Researcher: The target is archaeal ribonuclease P protein component 1, part of a tRNA-processing enzyme. The binder is an antibody Fv.

Target sequence: MITADNIVSHEFIGLHTEIIQSTNPQVVGLNGRIINETKSMFSINTEKGVKSIAKSTNSWKFSIGGKEIVIAGSKITKRPFDRIGGKA

Starting binder: VH: QVQLVQSGAEVKKPGSSVKVSCKASGGGFSIVIFSWVRQAPGQGLEYLGEVVLLLGYTNYNKKFKGRVTITADKSTSTAYMELSSLRSEDTAVYYCARTAHGRDTSDDGLHYWGQGTMVTVSS VL: DVVMTQSPLSLPVTLGQPASISCRSSQSLLNKYGNNKLNWFQQRPGQSPRRLIYKASNRTSGVPDRFSGSGSGTDFTLKISRVEAEDVGVYYCMQSLQDPYTFGQGTKLEIK

Computed backbone of the complex, before any changes:
């Protein structure tokens, strides 16, 4: 359950990301800043507008603390609350 | 301000394992990187590895891969480093360090440092 | 691994005088975004390291402006414009371009 205390804990919002591998070749190279997140989707602000993209079918590159990290989308399909260990 | 407080000094026998904790306090919880660095007596600094809090993603210095395990527990805001098969040359002060905030800056990490944990390996 | 070489390894300095420490990497530290992934740390006697500089020239919050970093590619310099007694300690450069991150050998700054 998302509460007022954990709504600001959407840990991927604000990160820049790029799709580096996908089951859909047309989205490889799509990049931008994540502006919203659900269990299964990222909303990404790209040069060509906001795109809603499934997490699990893609490998995602993130820039975190000056480091580029590649994560399989299947490993980040939990809701933000579930990922941050919400015990509420 | 973030504070990193590490567990106390340890004396270990060769062949055993040690697990050092690093508890973060202060600041909001977000995506961060915890790093571990050691310093043998009178020597320089040596990087062991890190954990990125995206599902426990880790990178290890190959020199220590296979003997070092780095984890974090979000519920207690604590990072851990475990070093196995200890040898006398593992005698060192072990430091944890952390990024300021992964989201807001292009910071290179190791911004906050713990006080260090002396690990002595002797028979 | 990227090899980081510091010079000098020992640096006696008169109070109030400038100090300069050199760091050379075995390969360029310039990343694809135009940032040099070079950091400087200070370790005072008996204390944990403290980051002074990141990305070659950016001062960490709370670090006095008498500390400055410069350089690009493979050659980097840390400067202290006027050395104070509290600056005694060992200074390390570290590259953060490639895993594993690697440190220089350290430069021990002393007041003579």
């Amino acid at each position: 359950m998302i509460t007022a205390d954990n709504i600001v804990s959407h840990e991927f919002i604000g990160l820049h990301t790029e799709i580096i591998q996908s089951t859909n070749p047309q989205v490889v190279g799509l990049n931008g800043r994540i502006i919203n997140e659900t269990k299964s989707m990222f909303s990404i602000n790209t040069e060509k507008g906001v795109k809603s993209i499934a997490k699990s079918t893609n490998s995602w590159k993130f820039s975190i603390g000056g480091k580029e990290i590649v994560i399989a989308g299947s490993k980040i399909t939990k809701r933000p609350f579930d990922r941050i260990g919400g015990k509420a | 301000q973030v504070q990193l407080v590490q567990s106390g000094a340890e004396v270990k026998k060769p062949g055993s394992s040690v697990k050092v904790s690093c508890k973060a306090s202060g600041g909001g919880f977000s995506i961060v990187i915890f790093s571990w660095v050691r310093q043998a007596p009178g020597q320089g600094l040596e990087y062991l590895g890190e954990v990125v809090l995206l599902l426990g993603y880790t990178n290890y210095n190959k020199k220590f891969k296979g003997r070092v395990t780095i984890t974090a527990d979000k519920s207690t805001s604590t990072a851990y480093m475990e070093l196995s098969s200890l040898r006398s040359e593992d005698t060192a002060v072990y430091y944890c360090a952390r990024t300021a905030h992964g989201r807001d800056t292009s910071d290179d990490g190791l911004h906050y440092w713990g006080q260090g944990t002396m690990v002595t390996v002797s028979s | 691994d990227v090899v980081m070489t510091q010079s000098p390894l020992s640096l006696p300095v008169t109070l109030g005088q400038p100090a300069s420490i050199s760091c050379r990497s075995s390969q360029s530290l310039l990343n694809k975004y135009g940032n040099n992934k070079l950091n400087w740390f200070q370790q005072r006697p008996g204390q944990s390291p403290r980051r002074l500089i990141y990305k070659a020239s950016n001062r960490t919050s709370g670090v006095p402006d008498r500390f400055s970093g410069s350089g690009s590619g493979t050659d980097f310099t840390l400067k202290i414009s006027r050395v104070e007694a509290e600056d005694v300690g060992v200074y390390y450069c570290m590259q953060s371009l490639q895993d594993p991150y690697t440190f220089g050998q350290g430069t021990k700054l002393e007041i003579k």

What is the site like?

Modeller: It combines strands and loops, with hydrophobic Phe12, Ile64 and Ile69, charged Glu11 and Lys67, and a turn at Gly65 and Gly66. Binder residues carry HC or LC for heavy or light chain, unprefixed residues are the target's, and numbering is sequential along each chain. All structures and binding outcomes here are predictions, untested by experiment.

Researcher: What does HC L53H do in the first trial?

Modeller: Predicted affinity rises, making this the incumbent, the design that further replacements build on. Neither leucine nor histidine holds a steady target contact at this CDR-H2 position. The pose shifts and LC Tyr101 comes to rest against Lys67, so the benefit may be indirect.

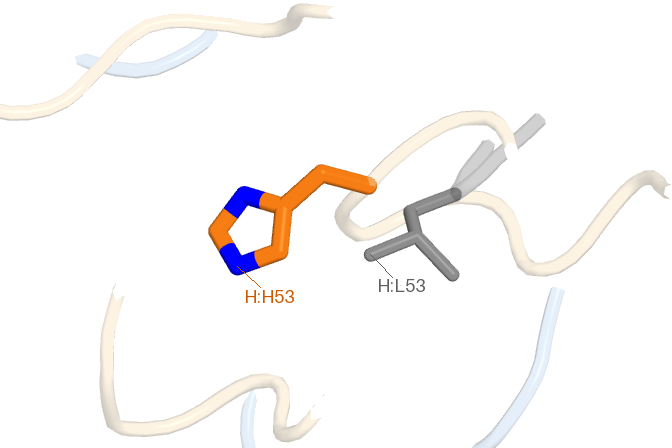
HC L53H, with the old side chain gray and the new orange; target residues, blue in close-ups, are too distant to appear. Throughout, dashed lines are the polar contacts of just the one model drawn; only those that persist from model to model count as bonds in the text.

Researcher: And HC A100G/D108G, in CDR-H3?

Modeller: Computed binding goes down sharply. HC Ala100 has no lasting contact and HC Asp108 only grazes Gly65 and Gly66, yet the variant cannot be placed reliably on the target. The glycines may make the loop too flexible.

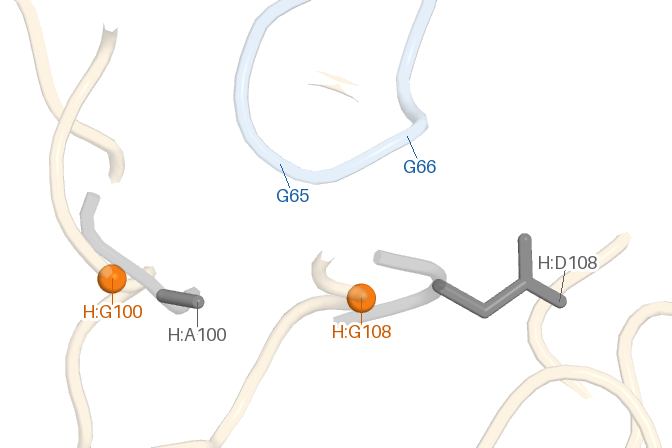
HC A100G/D108G beside target Gly65 and Gly66.

Researcher: What about HC D107S with LC Y101I?

Modeller: The pair is predicted to destabilize the complex. HC Asp107 makes a backbone hydrogen bond with Gly66, whereas serine merely brushes the turn. Isoleucine loses the packing of LC Tyr101 against Lys67. Either loss could matter.

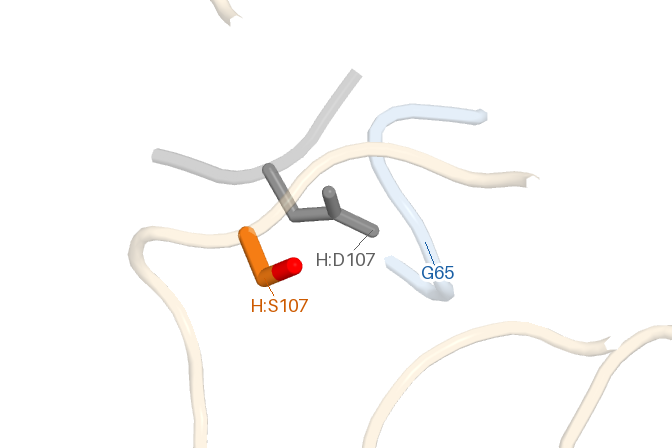
HC D107S beside target Gly65.

Researcher: How does HC I31V/I33L, in CDR-H1, fare?

Modeller: Predicted affinity rises greatly, and this becomes the incumbent. HC Ile31 packs against Phe12, Leu15 and Ile64, and HC Ile33 against Ile64 and Lys67, while their successors make only light contact. In the shifted pose, HC Val52 meets Ile64, and HC Leu54 and HC Leu55 meet Phe12. Together, the replacements may let CDR-H2 settle onto this hydrophobic patch.

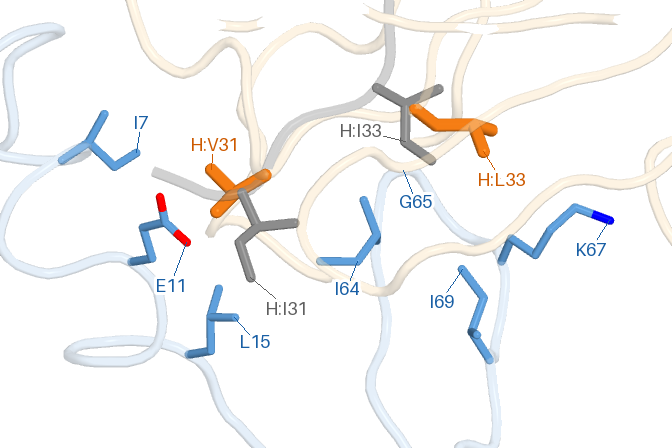
HC I31V/I33L with target Glu11, Leu15, Ile64 and Lys67.

Researcher: What follows from HC L33H/D108Y?

Modeller: A large fall in predicted affinity. Both positions go from glancing to closer contact: HC His33 hydrogen-bonds to the Ile64 backbone and presses on Ile64 and Lys67, while HC Tyr108 lies against Gly65. But the pose moves and HC Val52 loses Ile64 and Ile69, which may outweigh those gains.

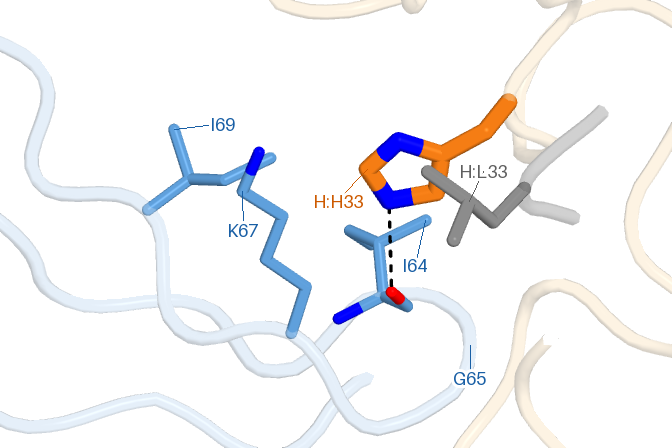
HC L33H among target Ile64, Gly65, Lys67 and Ile69.

Researcher: And HC V31T/T99S?

Modeller: Computed binding goes up, so both replacements join the incumbent. HC Val31 only skims Glu11, whereas threonine packs against it. At HC position 99, serine loosens threonine's contact with Gly65. A small polar side chain plausibly suits charged Glu11, though this trial cannot divide the credit.

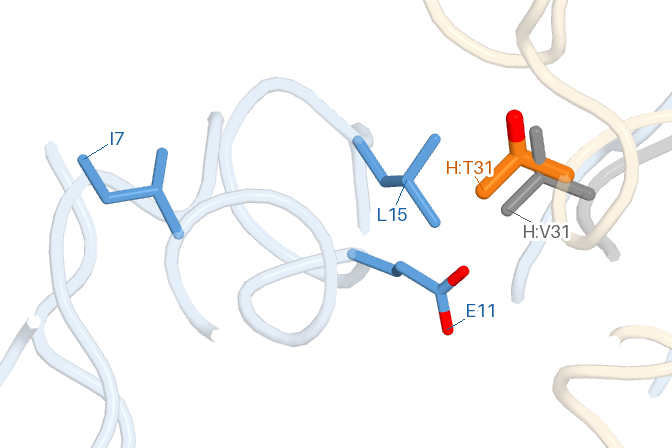
HC V31T near target Ile7, Glu11 and Leu15.

Researcher: What happens with HC T105L/D108S?

Modeller: Predicted affinity falls. Leucine has no hydroxyl, and the hydrogen bond from HC Thr105 to Arg33 gives way to packing against Ser63. HC Ser108, like the aspartate, hardly reaches the turn. LC Tyr101 also loses its hold on Lys67, so lost polar contacts are a possible cause.

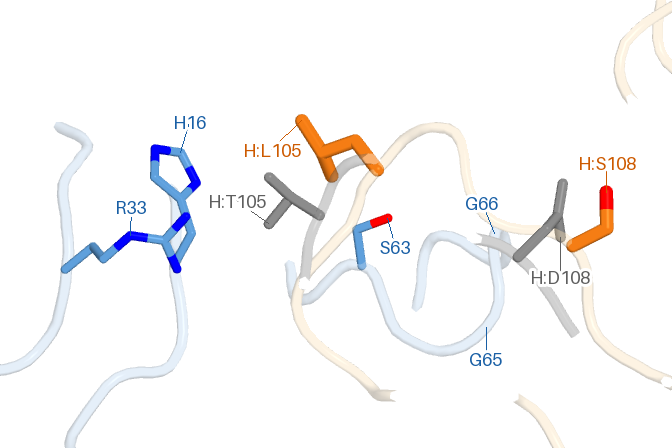
HC T105L/D108S with target Arg33, Ser63, Gly65 and Gly66.

Researcher: How about HC H53I/Y57V, in CDR-H2?

Modeller: This is predicted to destabilize the complex severely. Isoleucine gives up the faint contacts of HC His53 with Gly86 and Ala88. HC Tyr57 spans Lys67 and Ile69, but the shorter valine reaches only Ile69, and the LC Tyr101 hydrogen bond to Lys67 disappears. Poorer enclosure of that lysine may contribute.

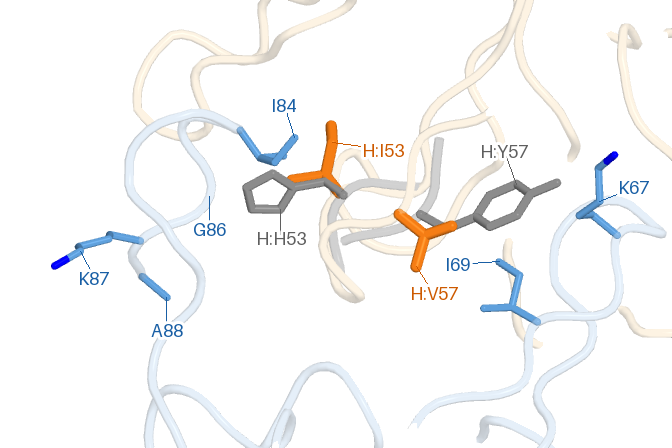
HC H53I/Y57V with target Lys67, Ile69, Gly86 and Ala88.

Researcher: What does HC L33I/D108Q do?

Modeller: Computed binding goes down steeply. Isoleucine restores closer packing against Ile64 and Lys67, while glutamine stays as peripheral as aspartate. Meanwhile HC Thr31 loses Glu11, and hydrogen bonds from HC Arg103 to Arg33 and LC Tyr101 to Lys67 vanish. Tighter local packing may again cost contacts elsewhere.

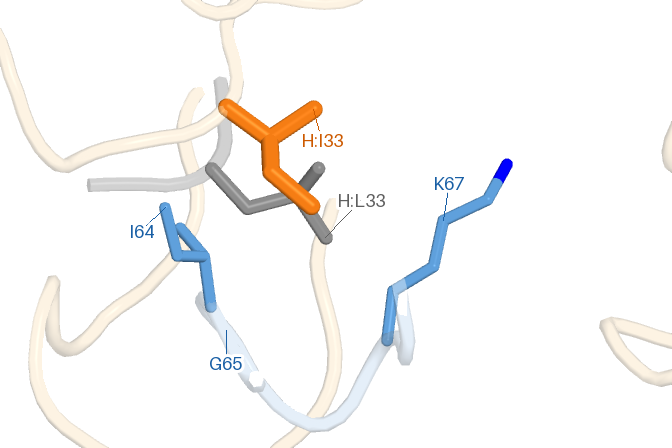
HC L33I beside target Ile64, Gly65 and Lys67.

Researcher: And HC R103Q with LC K37S?

Modeller: Predicted affinity holds about level, and the incumbent stays. Glutamine keeps arginine's packing against Gly14 and its backbone hydrogen bond to Arg33, and adds Leu15. Serine drops the hydrogen bond from LC Lys37 to the Gly66 backbone. Neither positive charge appears essential.

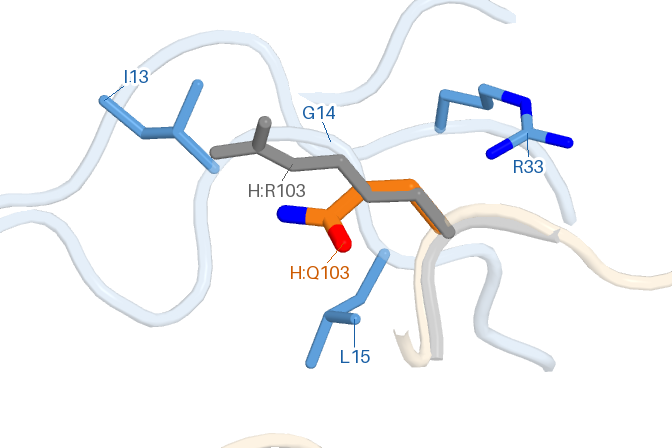
HC R103Q with target Ile13, Gly14, Leu15 and Arg33.

Researcher: What comes of HC V32H/L33F?

Modeller: Predicted affinity falls a long way. Histidine loses the light touch of HC Val32 on Ile64. Phenylalanine, bulkier than leucine, presses against Ile64, Gly65, Lys67 and Ile69, but HC Thr31 loses Glu11 and HC Val52 loses Ile69. The ring may crowd its neighbours.

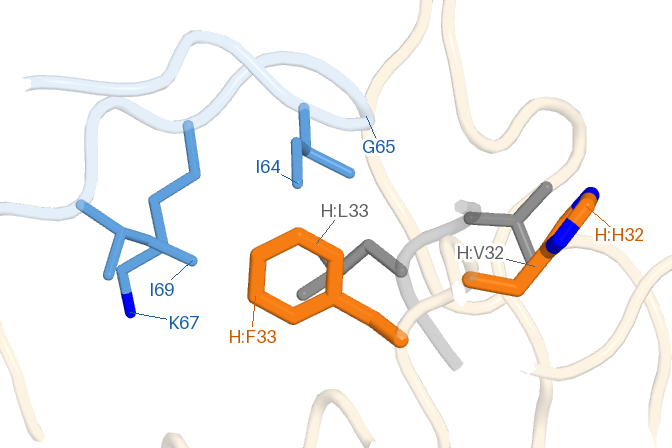
HC V32H/L33F among target Ile64, Gly65, Lys67 and Ile69.

Researcher: And HC T58E alone?

Modeller: Computed binding is essentially unchanged, so it is not kept. Threonine just brushes Ala88 and glutamate finds no steady partner, suggesting that this position contributes little.

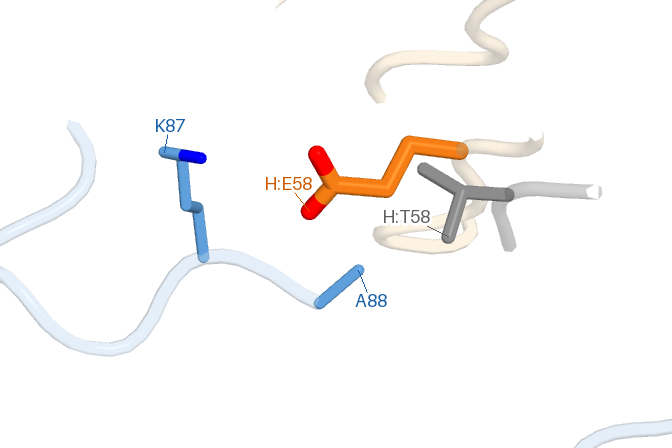
HC T58E near target Lys87 and Ala88.

Researcher: What about HC V32S?

Modeller: Predicted affinity stays much the same, and the incumbent stands. Valine and serine both graze Ile64, and added packing between HC Leu33 and Ile64 brings no evident benefit.

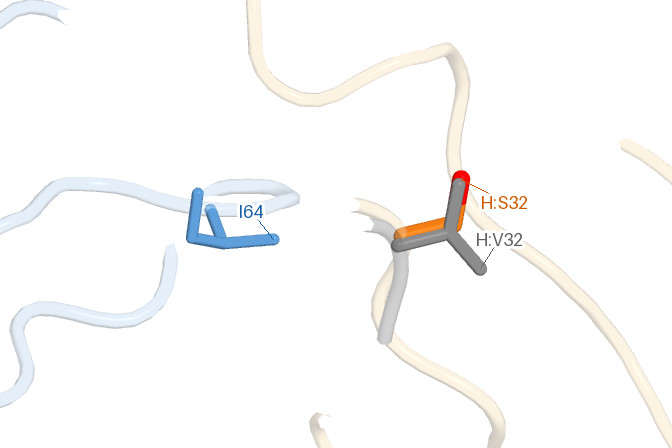
HC V32S beside target Ile64.

Researcher: How does HC R103L fare?

Modeller: It is predicted to destabilize the complex. Leucine trades arginine's Gly14 and Arg33 contacts for hydrophobic Leu15 and Ile64. The pose shifts, and although HC Asp104 gains Leu15 and His16, HC Thr31 and HC Val52 lose their packing. Since glutamine is tolerated, a long polar side chain may help keep this loop in place.

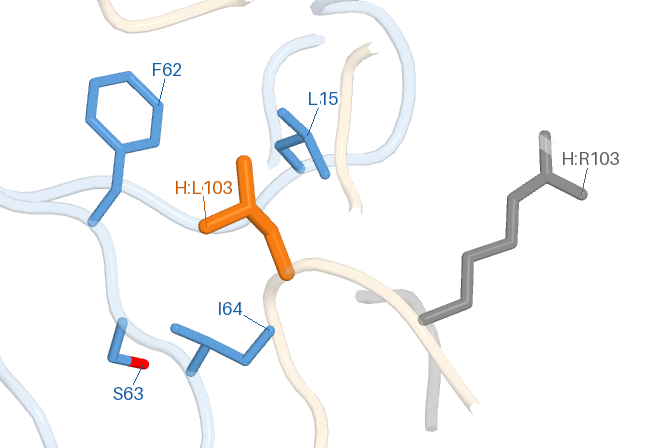
HC R103L, with the old binder overlaid on the new pose, near target Leu15, Phe62, Ser63 and Ile64.

Researcher: And HC V52Y/T105D?

Modeller: Computed binding goes down markedly. HC Val52 bridges Ile64 and Ile69, while tyrosine retains only Ile64. Aspartate could in principle pair with Arg33, but the HC Thr105 bond to that residue is exchanged for a backbone bond with Ser63. The binder shifts, and HC Gly109 loses its backbone bond with Gly65. Either replacement could be responsible.

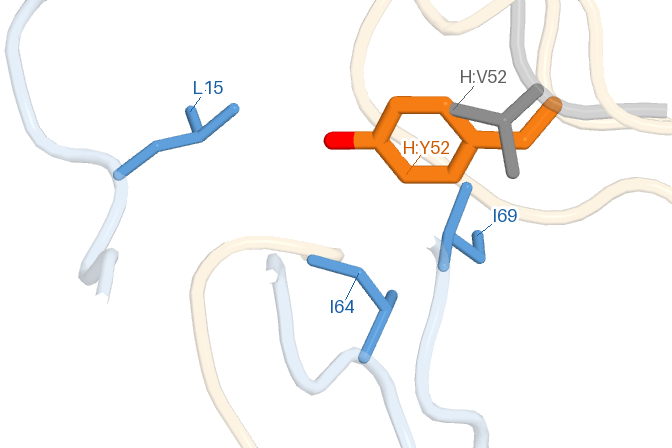
HC V52Y with target Leu15, Ile64 and Ile69.

Researcher: What does HC T31V/E50L do?

Modeller: Predicted affinity falls heavily. Valine weakens the contact with Glu11. Leucine lies against Lys67 but cannot reproduce the salt bridge of HC Glu50, and LC Tyr101 lets go of that lysine too. Removing a countercharge from an enclosed lysine is probably costly, though this trial does not isolate it.

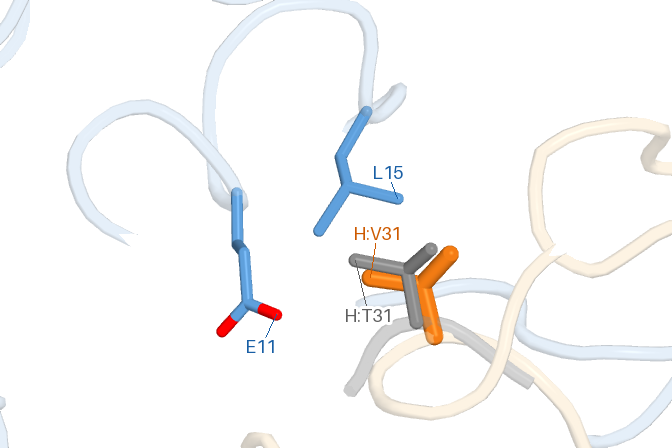
HC T31V near target Glu11 and Leu15.

Researcher: Which design is best overall?

Modeller: The one carrying HC I31T/I33L/L53H/T99S. Its interface is confidently modelled, and its predicted affinity is far above that of the start.

Final binder: VH: QVQLVQSGAEVKKPGSSVKVSCKASGGGFSTVLFSWVRQAPGQGLEYLGEVVHLLGYTNYNKKFKGRVTITADKSTSTAYMELSSLRSEDTAVYYCARSAHGRDTSDDGLHYWGQGTMVTVSS VL: DVVMTQSPLSLPVTLGQPASISCRSSQSLLNKYGNNKLNWFQQRPGQSPRRLIYKASNRTSGVPDRFSGSGSGTDFTLKISRVEAEDVGVYYCMQSLQDPYTFGQGTKLEIK

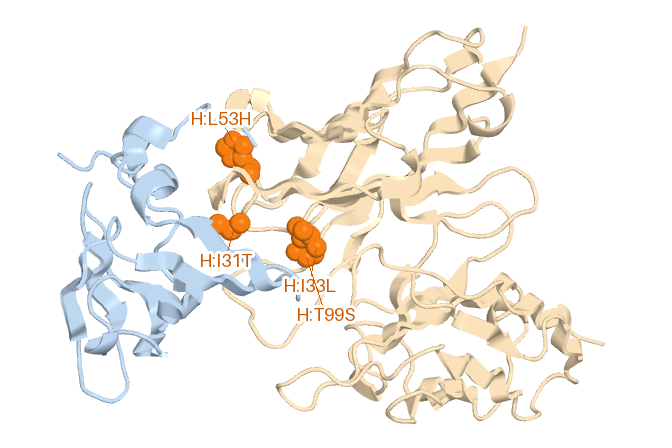
The final complex, with the target pale blue, the binder pale orange and side chains that differ from the start as orange spheres.

Researcher: So what does this target want from a binder?

Modeller: The predictions favor surrounding Lys67 with carboxylates, HC Glu50 and LC Asp99, and aromatic rings, HC Tyr57 and LC Tyr101. They favor aliphatic HC Val52, HC Leu54 and HC Leu55 over the patch formed by Phe12, Phe62, Ile64 and Ile69. Glu11 takes small polar neighbours, HC Ser30 and HC Thr31, plus a salt bridge from HC Lys74. In CDR-H3, a long polar residue at HC 103 and threonine at HC 105 go with hydrogen bonds to Arg33, while the HC Gly109 backbone holds Gly65.

They also favor a lightly touching leucine at HC 33 and aspartate at HC 108, although both positions change only in paired replacements. The changes to avoid appear to be rings at HC 33 or HC 52, leucine at HC 103, extra glycines in CDR-H3, and anything that strips Lys67 of its partners. A new local contact tends not to raise predicted affinity when it displaces this wider network.